The target is the ribonuclease P protein component from Candidatus Woesebacteria: MLPHRYSLAQEREFARVKKEGKTLQSESFGASFIYEGENIPSRFGFIVSNKISKLAVERNRIKRAMKEGVRGMLEKVDFGFLAVFFAKPTATKRTGEEITNEVKEVITKII

The starting design is a helical minibinder of 88 residues: MSDAARLAFFRHTFEQMLAVYGPEAQDAGDPATDFLEAMEDMGLASVDFLRAFAGIVVEGYPPEERAEAERAAERVVRRYRRRARRRQ

Structure prediction before any mutation:
């Protein structure tokens, strides 16, 4: 028996991310995360489909905004995560700053 | 993490992405192609891993759409194989 001071909720959250991954929904995108282990650099994928916009400049704007949100949080997620962000149609109606802030908020929920 | 665990994660993520776009996307291969290219960009794929994922994606389509999905997935796998040969 291991007497622990840490909450069962903390142990459940860590086990869930490690075993099952977690998908969160935001206004502009969905994002899936899974933890692979502390000695593995994190890897991030970003998907902006042609279904979102036929204009490459607009797809690149959205993709860059999502990348910027991750970059601003790297101190907290530079190791162990495998994550995929996939834009929703609504992303075309959001500014880059709004999308970037959404990414930071989502990352805050999983750390 | 094992390749099997990564495949399960990507399969789940792909299903979530399709739920956002709807399963009746006119270009049945577009979401699959986008996903496979993201996996390639992340540097996670061997040729064998990409083929295994492509098979899972194709099985998720109605039978009448699978041939088109297979062609789209195969184009991505072939592109990746050519790039992998150059890196050798």

The site centres on the target's strands, where Ile34, Ile47, Leu82, Val84 and Phe86 offer a hydrophobic surface among polar residues such as Thr23, Ser32 and Arg43. The binder meets it mainly through its first two helices and the loop after them.

Structures and outcomes here are computed rather than measured, with each change judged from a modelled interface. Every candidate is made from, and compared with, the best design so far, called the reference. Changed residues always belong to the binder.

What happens if we change Arg6 to Leu, Phe9 to Leu, Met17 to Phe and Gly43 to Tyr?

Result: Predicted affinity decreases sharply. In the reference, binder Arg6 forms a salt bridge with target Glu36, and binder Phe9 rests on target Ser32, Phe33, Ile34 and Leu82. Leucine supplies neither the charge nor the broad ring. The candidate cannot be placed reliably, however, so the cause is uncertain.

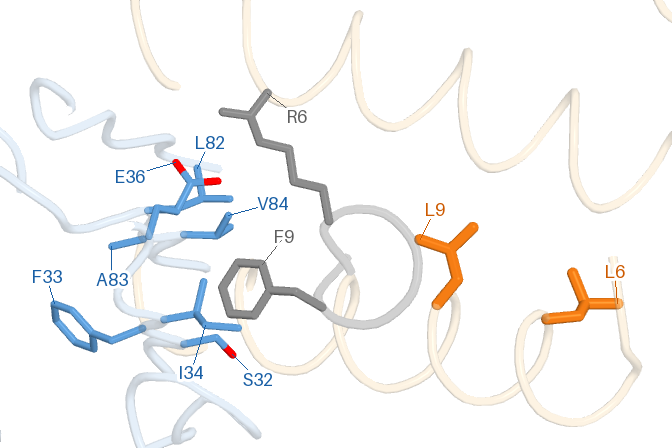
Phe9 to Leu and Arg6 to Leu are overlaid on the reference, with old side chains gray, new ones orange and target residues, including Ile34, Glu36 and Leu82, blue. In every panel, a dashed line is a polar contact in that particular model; a bond that most other predictions lack is treated as absent in the text.

What about Phe10 to Val and Thr13 to Met, both in the first helix?

Result: The pair is expected to reduce affinity. Binder position 10 loses its hold on target Leu82 and Val84. Binder Met13 touches target Ile47 and Val84 but lacks threonine's hydrogen bond to target Ser32. The binder shifts, gaining contact with target Gln10, Glu13 and Phe14, apparently without making up the loss.

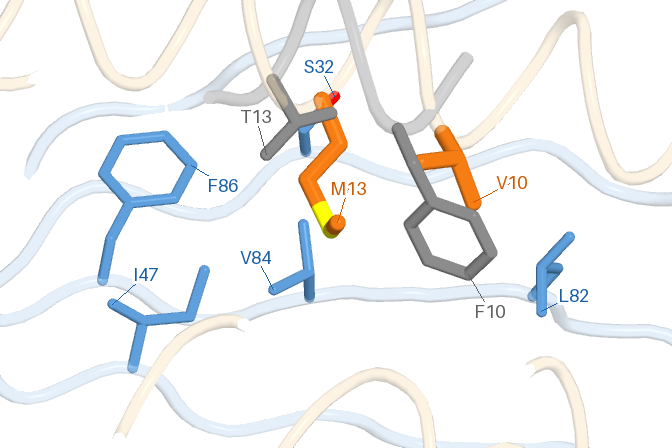
Thr13 to Met and Phe10 to Val appear with target Ser32, Ile47, Leu82 and Val84.

Suppose we combine Met1 to Ile, Phe9 to Tyr, Val20 to Ala and Phe35 to Tyr?

Result: A large decrease in predicted affinity follows, with no dependable binding arrangement. Both phenylalanines meet hydrophobic surface in the reference, binder Phe35 at target Ile47. Their new hydroxyls may be costly to bury, though the other changes could matter too.

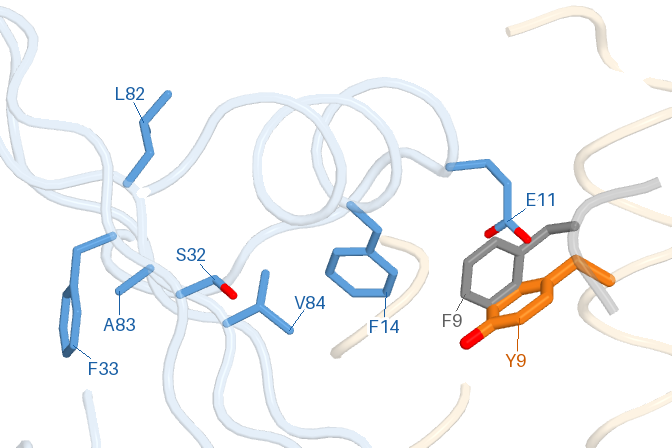
Phe9 to Tyr is shown with target Phe14, Ser32, Phe33, Leu82 and Val84.

How does the binder fare with Phe9 to Ala, Phe10 to Gln, Gln16 to Arg and Leu44 to Val?

Result: These changes are expected to reduce affinity greatly. Binder Phe9, Phe10 and Leu44 all touch target Leu82 in the reference. Removing both rings probably strips much of the cover from that patch, although the new contacts cannot be established.

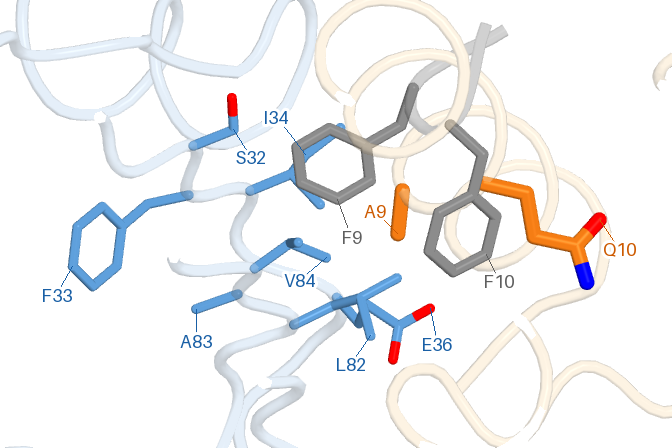
Phe9 to Ala and Phe10 to Gln are overlaid on the reference near target Ile34, Leu82 and Val84.

What would you expect from Met1 to Lys, Asp30 to Ser, Phe35 to Tyr and Leu44 to Asp?

Result: Predicted affinity decreases steeply, and the binder's position becomes uncertain. In the reference, binder Met1 lies against target Ile34 and Glu36, and binder Leu44 against target Arg43 and Leu82. The new charges look complementary, but may not repay the loss of nonpolar packing.

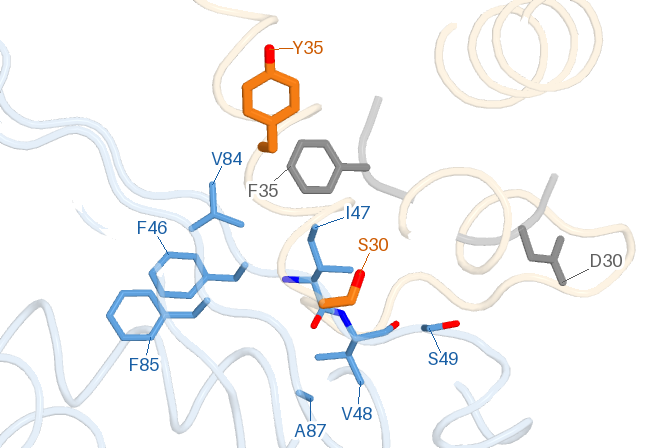
Phe35 to Tyr and Asp30 to Ser are overlaid on the reference near target Ile47 and Ser49.

And Thr13 to Tyr, Met17 to Leu, Tyr21 to Ile and Phe35 to Ile?

Result: This set is expected to reduce affinity substantially. Binder Met17 and Phe35 share target Ile47 in the reference, while binder Tyr21 reaches target Ser49 and Ile52. Reshaping both helices may spoil their joint fit, but there is no trustworthy structure to confirm it.

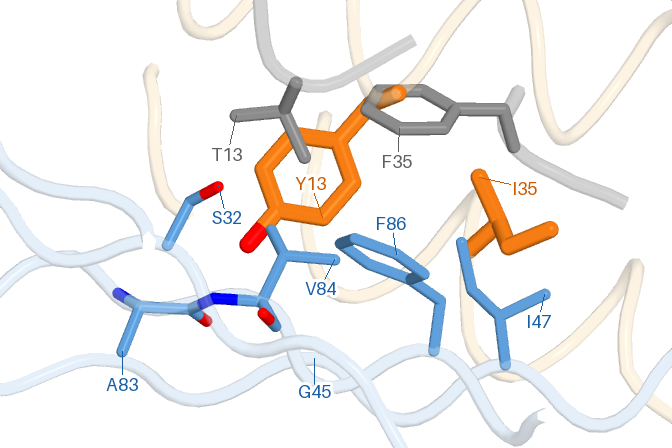
Thr13 to Tyr and Phe35 to Ile are overlaid on the reference near target Ser32, Ile47 and Val84.

What follows from Phe9 to Tyr with Gly43 to Trp?

Result: There is a large decrease in predicted affinity, and no clear placement. Binder Gly43, in the loop after the second helix, makes a backbone hydrogen bond with target Arg43. Glycine permits turns that tryptophan resists, so the loop may be strained. The added hydroxyl at binder position 9 is also a plausible cause.

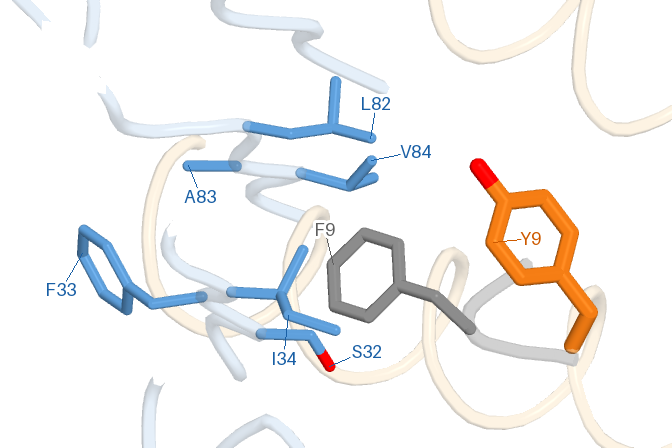
Phe9 to Tyr is overlaid on the reference near target Phe33, Ile34 and Leu82.

Where do His12 to Ile, Thr13 to Arg, Gln16 to Arg and Leu44 to Met take us?

Result: Predicted affinity decreases greatly, leaving the interface unresolved. In the reference, binder Thr13 sits against target Ser32, Val84 and Phe86, where a long, charged arginine probably fits poorly. The contact between binder Gln16 and target Thr23 is also at risk.

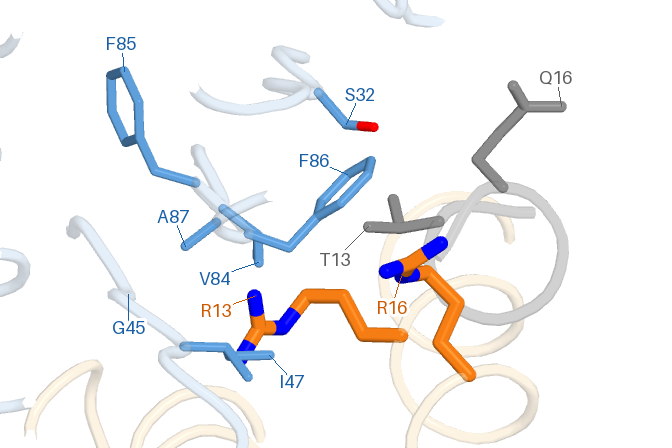
Thr13 to Arg and Gln16 to Arg are overlaid on the reference near target Ser32, Val84 and Phe86.

What if we change Met1 to Gln, His12 to Glu, Gln16 to Asn and Leu44 to Pro?

Result: The combination is expected to reduce affinity sharply. In the reference, binder Gln16 leans on target Thr23, which binder His12 only grazes. Asparagine may fall short of it, and proline may distort the binder's loop. Without a reliable complex, these remain guesses.

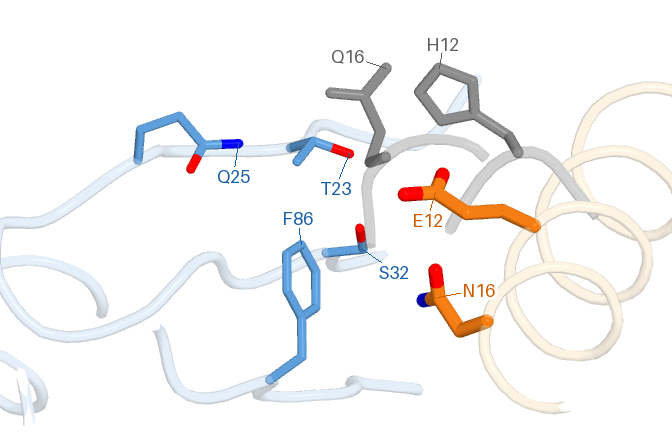
Gln16 to Asn and His12 to Glu are overlaid on the reference near target Thr23, Gln25 and Ser32.

How about Phe9 to Leu with Leu44 to Gln?

Result: Predicted affinity decreases by a wide margin, and the binder has no settled position. Both original residues cover target Leu82. One replacement is smaller and the other polar, so either could weaken that hydrophobic contact.

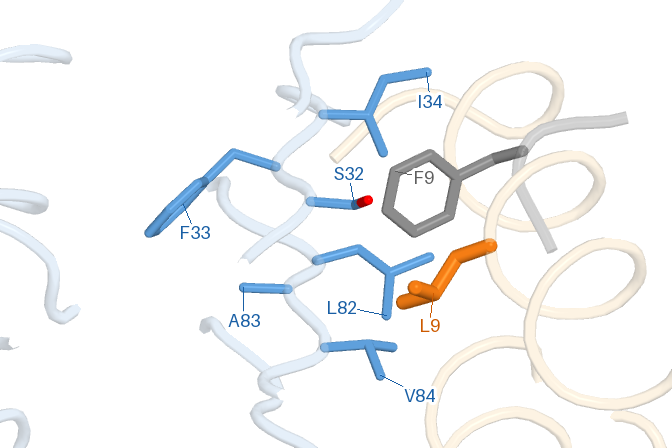
Phe9 to Leu is overlaid on the reference near target Ile34, Leu82 and Val84.

What do Tyr21 to Asp and Asp34 to Glu do together?

Result: They are expected to reduce affinity heavily, with no credible docking. In the reference, both binder residues meet target Ser49, Asp34 through a hydrogen bond from the second helix. Glutamate keeps the charge but may overshoot that bond, while replacing tyrosine removes the ring that lies on target Ile52.

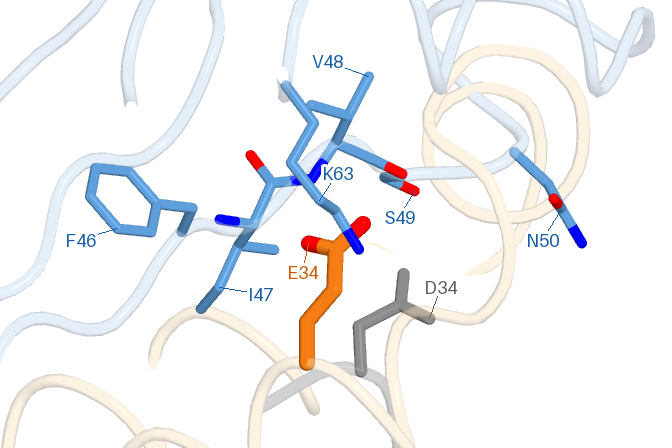
Asp34 to Glu is overlaid on the reference near target Ile47, Ser49 and Asn50.

What comes of Thr13 to Tyr and Val20 to Phe?

Result: Predicted affinity decreases. Binder Tyr13 still touches target Ser32, but loses the hydrogen bond and the packing on target Val84 and Phe86. Binder Phe20 finds no lasting partner, whereas valine reaches target Lys88. The binder shifts and its Asp34 loses the bond to target Ser49, suggesting that the added bulk is hard to accommodate.

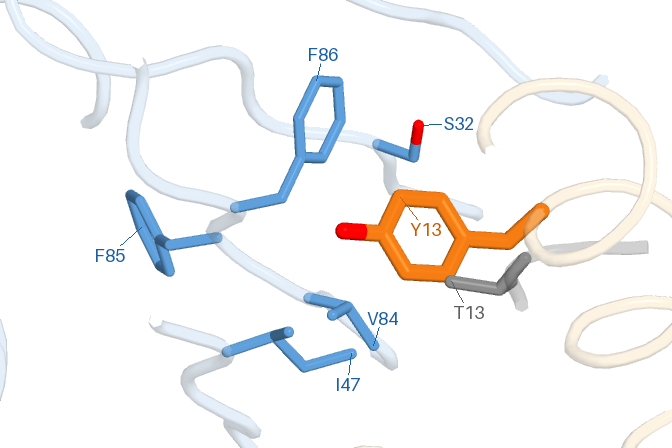
Thr13 to Tyr appears with target Ser32, Val84 and Phe86.

What about Phe35 to Met and Ala38 to Val, both in the second helix?

Result: The pair is expected to enhance affinity, and both changes enter the reference. Binder Val38 spreads over target Gly45, Phe46 and Ile47, where alanine reaches only the isoleucine. Binder Met35 merely brushes that isoleucine. Valine plausibly fills space above the target's glycine, though its effect is not isolated. Elsewhere, binder Ala4 and Ala8 gain contact with target Gln10 and Glu13, while binder Phe10 and Leu44 leave target Leu82.

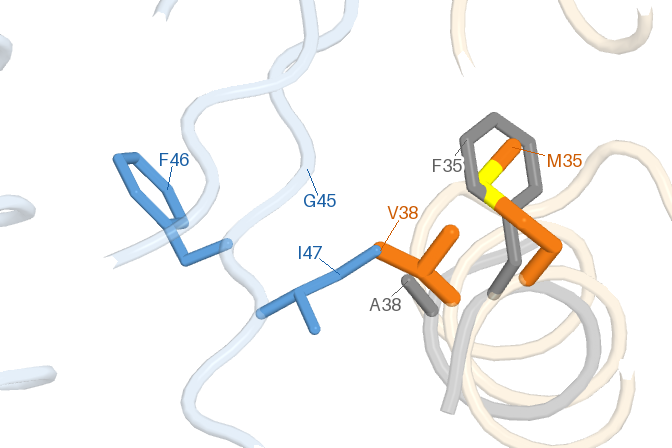
Ala38 to Val and Phe35 to Met appear with target Gly45, Phe46 and Ile47, the old binder overlaid on the new pose.

Suppose we now change His12 to Phe, Val20 to Thr, Phe49 to Leu and Arg86 to Glu?

Result: Predicted affinity increases, and this candidate becomes the reference. Binder His12 touches target Val17 and bonds to target Thr23 in the outgoing reference. Phenylalanine gives up that bond but lies across target Val17, Gly21, Lys22 and Ser32, while binder Gln16 now bonds to the threonine. Binder Thr20 keeps valine's contact with target Phe86, leaves target Lys88 and adds a hydrogen bond to target Gln25.

Binder positions 49 and 86 make no steady target contact, so the first-helix changes are the likelier contributors. The gain comes even though binder Arg6 loses its salt bridge to target Glu36.

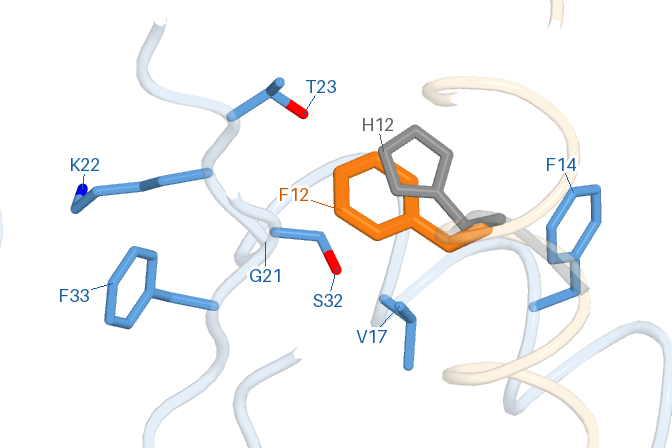
His12 to Phe is shown with target Val17, Gly21, Lys22, Thr23 and Ser32.

What would you expect from Phe9 to Leu, Tyr21 to Arg, Gly29 to Pro and Leu44 to Glu?

Result: Predicted affinity decreases severely, and no reliable arrangement emerges. In the reference, binder Phe9 spans target Ser32 through Ile34 and Leu82 through Val84, and binder Tyr21 bonds to the backbone of target Ala87. Disturbing either could be costly, and proline may also disrupt the second helix.

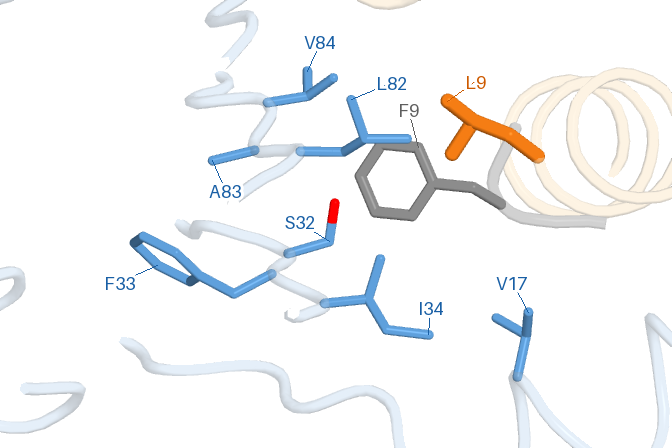
Phe9 to Leu is overlaid on the reference near target Val17, Phe33, Ile34 and Leu82.

And Thr13 to Val, Asp27 to Ala, Pro31 to Met and Gly55 to Glu?

Result: These changes are expected to enhance affinity, and all are kept. Binder Val13 stays on target Val84 while giving up the hydrogen bond to target Ser32. Valine resembles threonine in shape, so compactness may matter more here than the hydroxyl. Binder Ala27 loses aspartate's faint contact with target Lys51, binder Met31 has no steady partner, and binder Glu55 only skims target Arg5. The contacts do not clearly explain the gain.

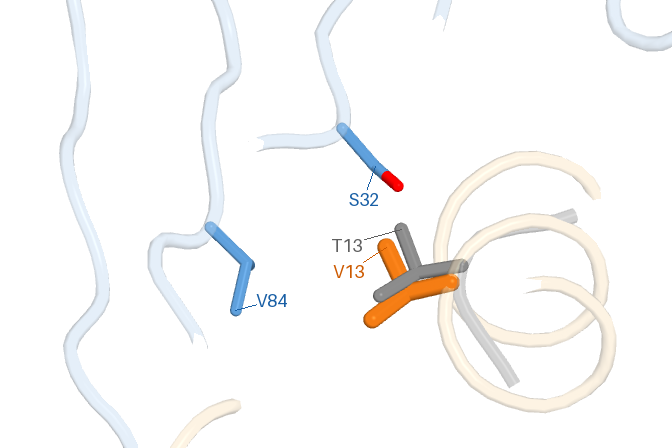
Thr13 to Val appears with target Ser32 and Val84.

This candidate is the best overall, with a confidently modelled interface and a predicted affinity far above that of the start. It carries Phe12, Val13, Thr20, Ala27, Met31, Met35, Val38, Leu49, Glu55 and Glu86.

Its sequence is: MSDAARLAFFRFVFEQMLATYGPEAQAAGDMATDMLEVMEDMGLASVDLLRAFAEIVVEGYPPEERAEAERAAERVVRRYRRRARERQ

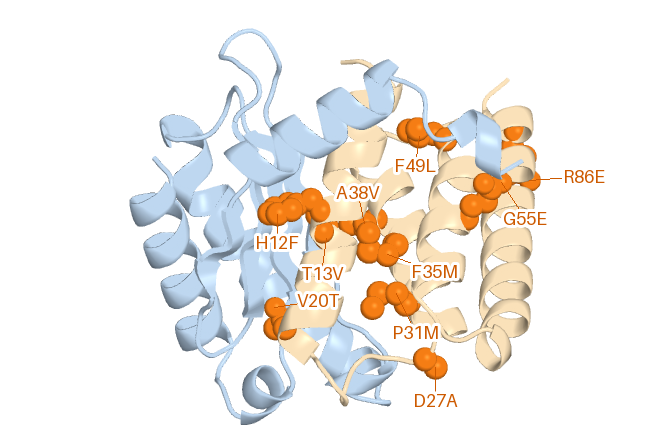
The whole final complex shows the target in pale blue and the binder in pale orange, with side chains that differ from the start as orange spheres.

So what does this target want from a binder? Because changes always come in groups, each preference is an inference. Along the binder's first helix, the predictions favor phenylalanine at position 9, over target Ile34, Leu82 and Val84, and at position 12, against target Val17. They favor a compact residue such as valine at binder position 13, with Met17 covering target Ile47 and Phe86. From the second helix, Val38 and Met42 extend this nonpolar surface around target Gly45.

At the rim, the predictions favor neutral hydrogen-bonding side chains: binder Gln16, Thr20, Tyr21 and Gln26 pair respectively with target Thr23, Gln25, the Ala87 backbone and Ser49. They also favor keeping binder Gly43 and Leu44 beside target Arg43. They argue against long or bulky residues at binder position 13, and against replacing binder Phe9, Gln16, Tyr21, Gly43 or Leu44, since every candidate that replaces one of these shows a large decrease in predicted affinity.